A binder that settles on β-strands faces a mixed chemical problem. Backbone groups need hydrogen-bond partners at the right distance, while greasy and charged side chains lie next to one another, so covering one kind can mean burying the other. The site here, made mostly of strands, belongs to a DUF4878 domain-containing protein from Bacteroidota, and the binder was a nanobody. All structures and binding outcomes below came from computation, not measurement.

The target sequence, possibly one domain of the protein: MNKFVLAALLFAGLFFNSCERKLSQNDVENELKKAMTNQLYKGIGNDSSKVKYQVVSVNFFEDKGFYECEFKVHMTSNTTDTTGIMAARISKDFSRVARKY

The starting nanobody: DVQLVESGGGLVQPGGSLRLSCAASGRPVSSYTMGWFRQAPGKEREFVVAIFRLGLTIDAVSLEGRFTISRDNAKNTVYLQINSLRPEDTAVYYCASISRDPPVFPYSPEDVDYWGQGTLVTVSS

Predicted starting complex, target first:
């Protein structure tokens, strides 16, 4: 158990398997967008000079073991400037991204 | 199967606003991508706006944000709010359920699984 995180008795003692406080919705959104951004660049060999991805926003809900996500992604290249919605599942530790396409 | 019924069309003056409704049956509107298309006289049917399963929306850039989609899951209904109406917005407006495959934007009529019958919006001074 982590001894350095005690602030107020009003917080439930809910353990996130490692932490005494839950991430805020904003923190979760930032981690989800970061994980999706990394996955998108990995899919093109990390070559950001040809395509720029901007993960604009995310809507999600929590399911056991995963976040179910929809991402708004702006994509630009020499020949393309488009926005789309991409769906993915992301593990709660943000380490695994499974795209639905 | 899914049935879509639009309502709320009519005659409006330029600069006015109008709210269209699309009542759906068969499946929850939150389980599909739902959207609106329109067809002006003599033109091809064109994409207006969509709402995705988890609530994100995309609109046609040429419409300058004047068109807003929303939904009410309890009523199984999708809405189109049209603001700052212009004569070129005169069209039949169609509610649509949109396939996510392919996810290529902008959507075309070929991406639609089910259409409503349409509701006419006429903008004239």
């Amino acid at each position: 158990m982590n001894k350095f995180v005690l602030a107020a008795l009003l917080f439930a003692g809910l353990f996130f398997n490692s932490c005494e406080r839950k991430l805020s919705q904003n923190d979760v959104e930032n981690e989800l967008k970061k994980a999706m951004t990394n996955q998108l660049y990995k899919g093109i060999g990390n070559d950001s000079s040809k395509v720029k991805y901007q993960v604009v926003s995310v809507n999600f809900f929590e399911d056991k073991g995963f976040y179910e996500c929809e991402f708004k992604v702006h994509m630009t290249s020499n020949t393309t400037d488009t926005t789309g919605i991409m769906a993915a599942r992301i593990s709660k530790d943000f380490s695994r991204v499974a795209r639905k396409y | 199967d899914v049935q879509l019924v639009e309502s709320g069309g009519g005659l409006v003056q330029p600069g006015g606003s109008l709210r269209l409704s699309c009542a759906a049956s068969g499946r929850p509107v939150s389980s599909y991508t739902m959207g609106w298309f329109r067809q002006a006289p003599g033109k091809e049917r064109e994409f207006v706006v969509a709402i995705f399963r988890l609530g994100l929306t995309i609109d046609a850039v040429s419409l300058e944000g004047r068109f807003t989609i929303s939904r009410d899951n309890a009523k199984n209904t999708v809405y189109l709010q049209i603001n700052s109406l212009r004569p070129e917005d005169t069209a039949v407006y169609y509610c649509a359920s949109i396939s996510r495959d392919p996810p290529v934007f902008p959507y075309s009529p070929e991406d639609v699984d089910y259409w409503g019958q349409g509701t006419l919006v006429t903008v004239s001074s």

Residues are numbered sequentially along each chain, not by an antibody scheme. The nanobody met the target through CDR2 and CDR3, and each design was built on and compared with the best one so far, the baseline.

The first design made the changes V104F/F105A in CDR3. V104 had no lasting contact, and F105 made a backbone hydrogen bond to the target's T82. Predicted binding was much stronger, and this became the baseline. F104 packed against target residues V73, M75, T82, T83, G84 and M86, while A105 kept the T82 bond and added a backbone-to-backbone bond with T83. The ring probably filled a vacant, largely nonpolar patch, though the two changes cannot be credited separately.

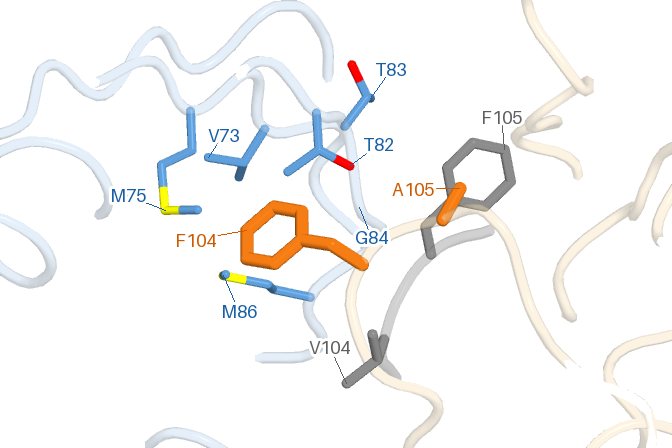
V104F/F105A near the target's V73, M75 and M86, with old side chains gray, new ones orange and target residues blue. Here and below, any dashes link polar atoms that lie close in one sampled model; the text counts only contacts that most of the models share.

Next came D101A/P102Y, also in CDR3. The binder's D101 had rested against the target's Y101, and P102 had no steady partner. The pair was predicted to improve binding and was carried forward. A101 made no lasting contact, and Y102 only grazed the target's M75, so the contacts leave the gain unexplained.

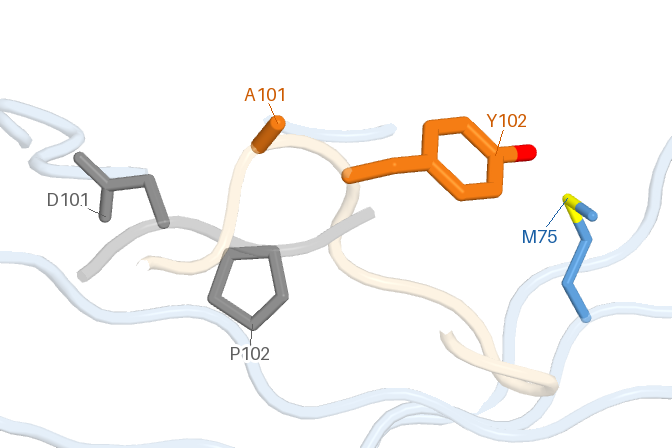
D101A/P102Y beside the target's M75, with the old binder laid onto the new pose.

In CDR2, L56T/I58Q replaced a leucine lying across the target's N59, E70, F71, K72 and I85 and an isoleucine against its K72, T83, G84 and I85. This was expected to hurt binding badly. T56 formed hydrogen bonds to N59 and E70 but left F71, Q58 packed only against T83 and I85, and the binder's L54 lost its backbone bond to N59. The new polar bonds apparently could not repay the lost packing.

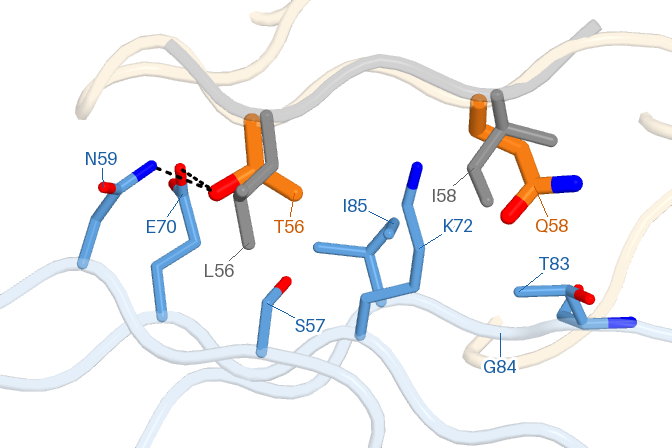
L56T/I58Q with target residues N59, E70, K72, T83 and I85.

L54H/P103E altered both loops. L54 had packed against the target's N59, F61, C69 and E70, with backbone bonds to N59 and E70, while P103 touched M86 and shared a backbone bond with I85. Predicted binding fell sharply, and no reliable pose emerged. Both changes put polar groups where hydrocarbon had met the target, and either could have been responsible.

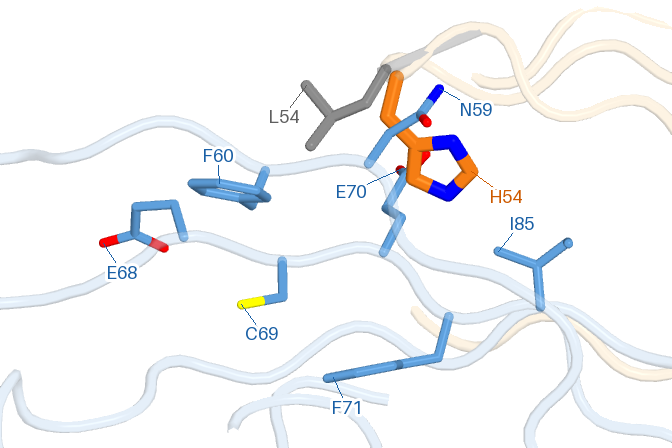
L54H near the target's N59, C69 and E70, with the variant laid onto the earlier pose.

The design L56T/Y107F again replaced the leucine spanning target residues N59 and E70 to K72, along with a CDR3 tyrosine that brushed T83, G84 and I85. It was predicted to impair binding severely. T56 made the same hydrogen bonds and again left F71, the binder's L54 lost its bond to N59, and I58 lost contact with K72. F107 touched nothing steadily. Threonine looked too short for this spot, although it was never tested alone.

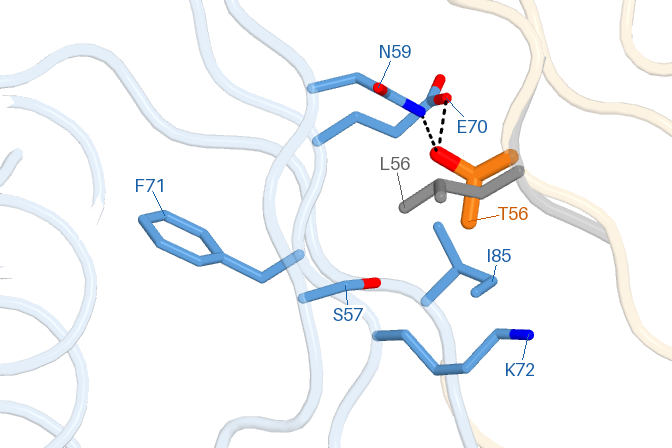
L56T among the target's N59, E70, F71, K72 and I85.

R53K/I58M kept the chemical class of two CDR2 residues. R53 made a backbone bond to the target's E70 and sat near the like charge of its K100, and I58 covered K72, T83, G84 and I85. Predicted binding came out far weaker. K53 kept the bond, but M58 packed only against G84 and I85. Flexible methionine may have fitted less snugly than branched isoleucine, though the lysine could share the blame.

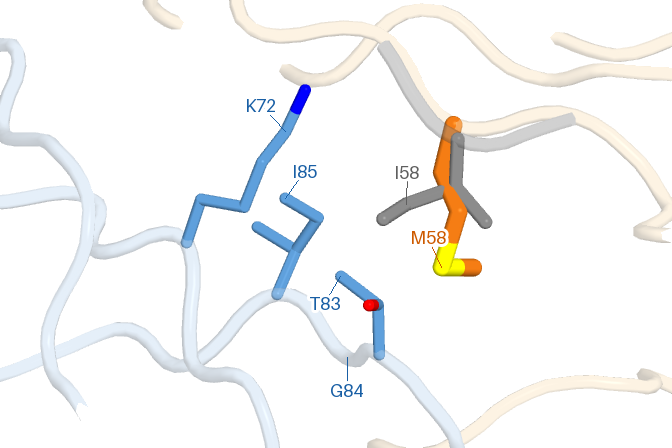
I58M against the target's K72, T83, G84 and I85.

With L54A/Y102P, the leucine on the target's F61 and C69 was trimmed, and the tyrosine grazing M75 went back to proline. A large loss of binding was predicted. The complex could not be modelled with confidence. Alanine plausibly left the leucine's patch uncovered, but the design also undid part of an earlier favorable pair.

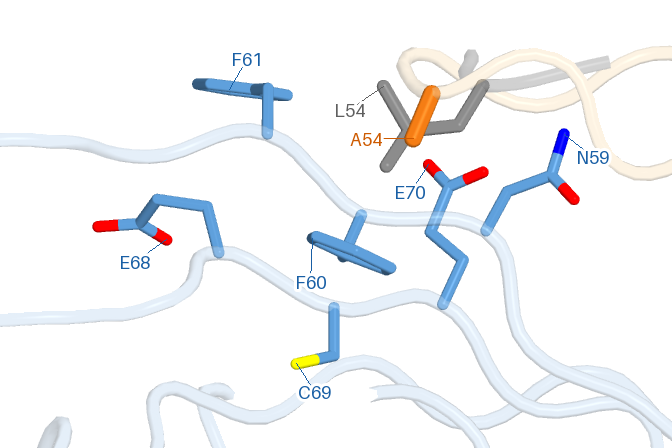
L54A with the target's N59, F61, C69 and E70.

F52Y/I58N added a hydroxyl to the CDR2 ring resting on the target's I85 and put an amide in place of the isoleucine on K72 and T83 to I85. The changes were expected to hurt considerably. Y52 still touched I85, but N58 traded all the old packing for a hydrogen bond to the T83 backbone. In CDR3, F104 lost V73, and A105 lost its bonds to T82 and T83, suggesting that the two loops depended on each other for their seating.

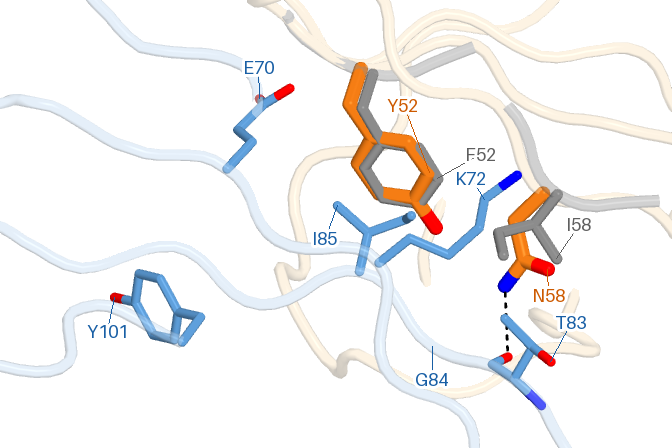
F52Y/I58N near the target's K72, T83, G84 and I85.

The single change P103I replaced the CDR3 proline that packed on the target's M86 and bonded to the I85 backbone. Predicted binding was stronger, making this the new baseline. I103 itself only skimmed G84, I85 and M86. Its neighbor Y102, however, gained a hydrogen bond to the target's E70 and packing against E70 and I85. Removing proline's ring constraint probably let the loop rearrange, so the benefit showed up next door.

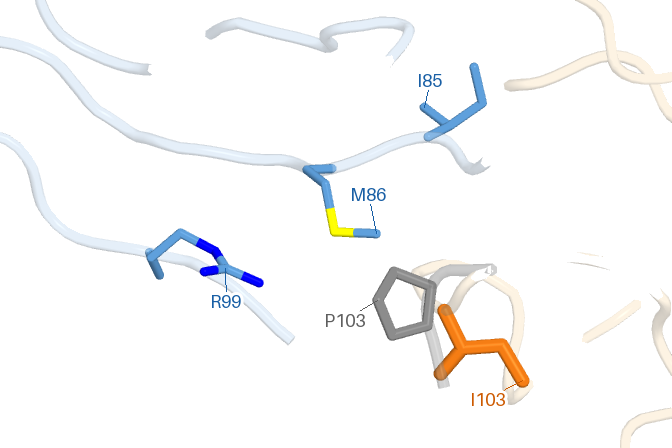
P103I beside the target's I85, M86 and R99.

L56Y/F104I enlarged the leucine over the target's E70, F71 and K72 and shrank the phenylalanine, which by now touched the target's Y53 as well as its earlier partners. Binding was predicted to be much weaker. Y56 kept the leucine's contacts and added hydrogen bonds to S57 and the V58 backbone, but I104 held on to M75 alone. The binder's T57 and Y102 lost their bonds to K72 and E70, and I58 left T83. Losing the broad ring at 104 seems the likelier cause, though a bulky Y56 may have shifted CDR2.

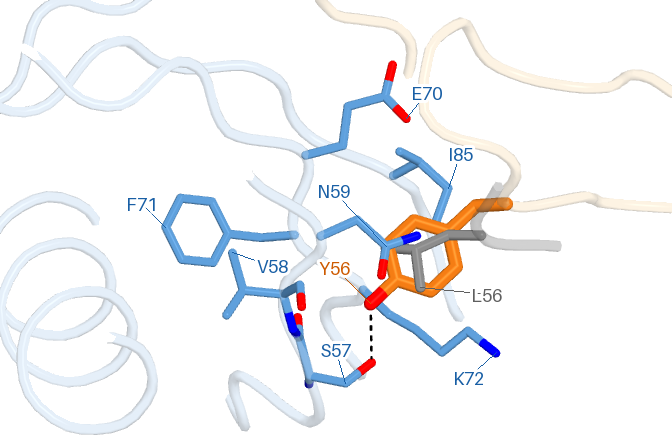
L56Y with the target's S57, V58, N59, E70 and K72.

Two side chains grew in I58Y/A105L: the isoleucine on the target's K72 and T83 to I85, and the alanine whose backbone bonded to T82 and T83. The predicted effect was a steep drop in binding, with no trustworthy pose. Both positions adjoined T83, so crowding there is a reasonable guess.

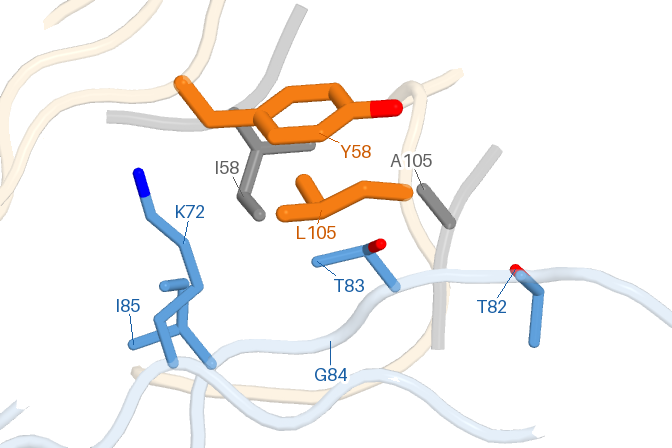
I58Y/A105L around the target's K72, T82, T83 and I85.

F52I/I103L exchanged hydrophobic residues for others. F52 had packed on the target's I85, and I103 had lightly touched G84, I85 and M86. These changes were predicted to impair binding greatly, and the nanobody found no dependable placement. Such modest contacts do not explain the loss, but side-chain shape may have helped to organize the loops.

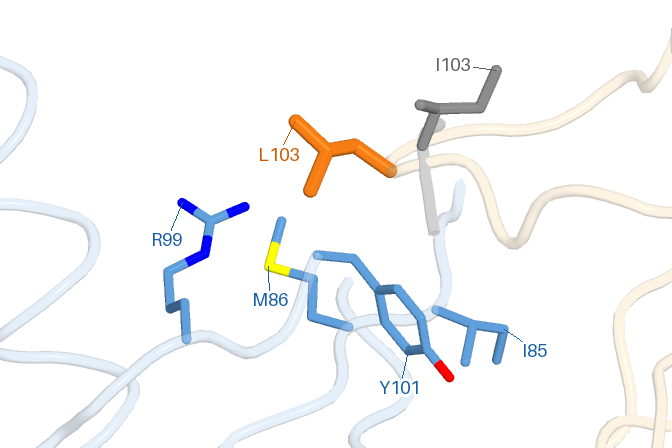
I103L near the target's I85, M86, R99 and Y101.

L54D/Y107K introduced charges in place of the leucine on the target's N59, F61, C69 and E70 and the tyrosine skimming G84 and I85. Predicted binding weakened drastically, and the pose was uncertain. An aspartate at 54 would face both a nonpolar patch and the negative E70, a likely penalty whatever K107 contributed.

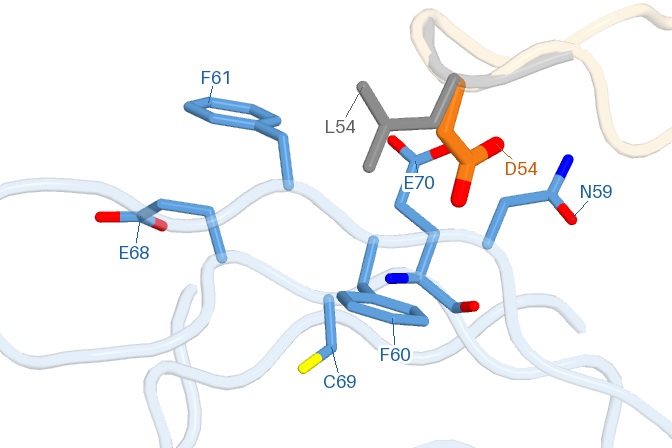
L54D near the target's F61, E68 and E70, with the variant laid onto the earlier pose.

R53D reversed the charge of a binder residue that, in this baseline, made only glancing contact with the target's E70. On its own, it was expected to hurt binding a great deal. No convincing pose remained. Repulsion from E70 is a plausible cause, and a reminder that charge acts beyond direct contact.

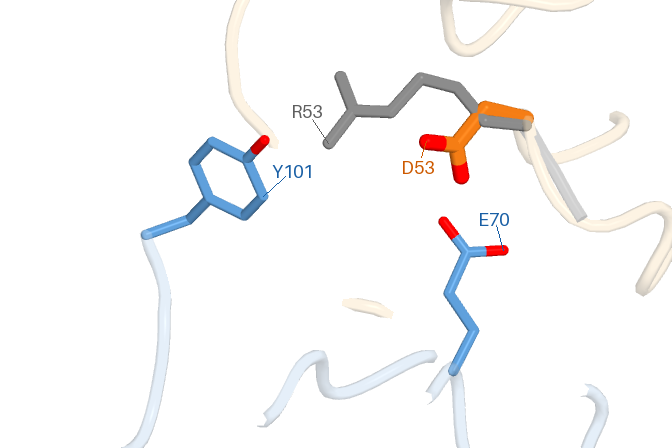
R53D near the target's E70 and Y101, with the variant laid onto the earlier pose.

Another lone change, A105H, replaced the alanine whose backbone bonded to the target's T82 and T83. The result was far weaker predicted binding. H105 lost both bonds and merely brushed those residues. The binder's F104 picked up a backbone bond to T82, while Y102 stopped packing on E70. The larger side chain seems to have disturbed the pairing with the strand, which fits the absence of the T83 bond when 105 was phenylalanine.

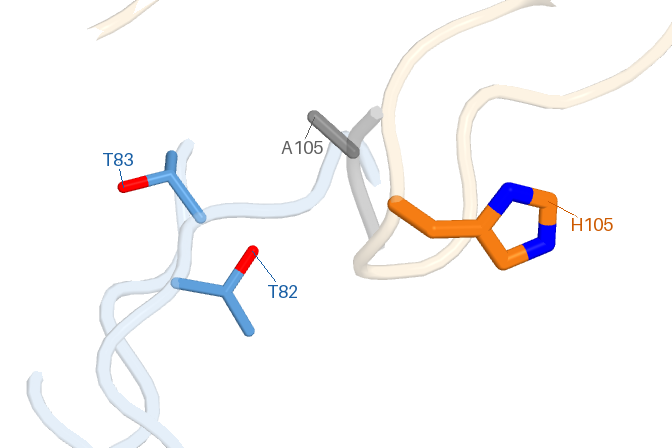
A105H next to the target's T82 and T83.

L54K/Y102F put a positive charge in place of the leucine on the target's F61 and C69. It also removed the hydroxyl from Y102, which bonded to the target's E70 and packed against E70, I85, M86, A87 and Y101. Binding was predicted to suffer heavily, and the model gave no secure pose. Nearby acidic residues evidently did not rescue the design, although the cost of the lysine cannot be separated from that of the missing hydroxyl.

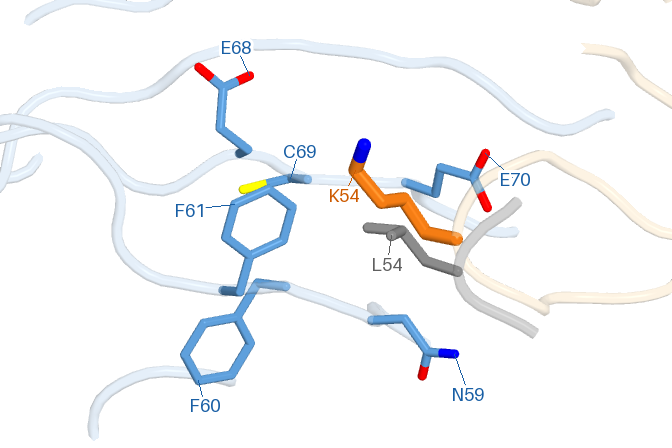
L54K among the target's N59, F61, E68 and E70.

In L54F/G55S, an aromatic ring replaced the leucine on the target's N59, F61, C69 and E70, and serine replaced a glycine that grazed N59 and E70. Predicted binding was essentially unchanged, so the baseline stood. F54 preserved the leucine's backbone bonds and packing and also reached E68, while S55 remained peripheral. Position 54 therefore appeared to need a sizeable nonpolar side chain, not leucine specifically.

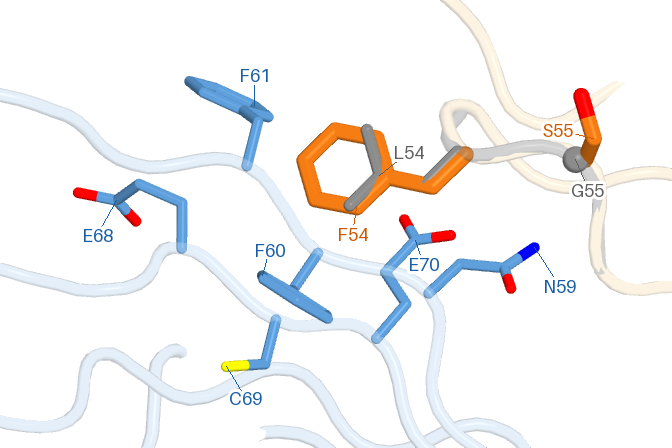
L54F/G55S with the target's N59, F61, E68 and E70.

The best design overall carried D101A/P102Y/P103I/V104F/F105A, all in CDR3. It had a confidently modelled interface and much stronger predicted binding than the start.

Its sequence: DVQLVESGGGLVQPGGSLRLSCAASGRPVSSYTMGWFRQAPGKEREFVVAIFRLGLTIDAVSLEGRFTISRDNAKNTVYLQINSLRPEDTAVYYCASISRAYIFAPYSPEDVDYWGQGTLVTVSS

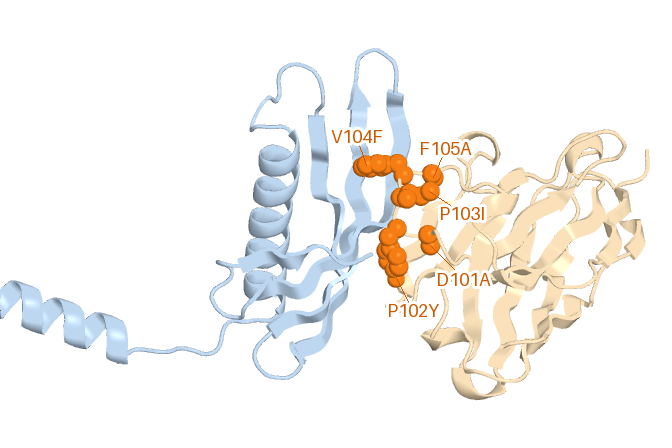
The whole final complex, with the target pale blue, the binder pale orange and side chains that differ from the start as orange spheres.

For this target, the predictions favor nonpolar packing held in place by backbone hydrogen bonds. In CDR2, that means leucine or phenylalanine at 54 against the target's F61 and C69, L56 across E70 to K72, and F52 and I58 on I85, with the backbones of 54 and 57 bonded to N59, E70 and K72. In CDR3, they favor an aromatic ring at 104 over V73, M75 and M86, a small residue at 105 that lets the backbone pair with T82 and T83, and isoleucine rather than proline at 103, so that Y102 can reach E70.

The clearest things to avoid, each tested alone, are aspartate at 53 and histidine at 105. Paired changes also argue against small, polar or charged residues at 54 and against replacing L56, I58 or F104. In these models, extra hydrogen bonds did not make up for lost packing.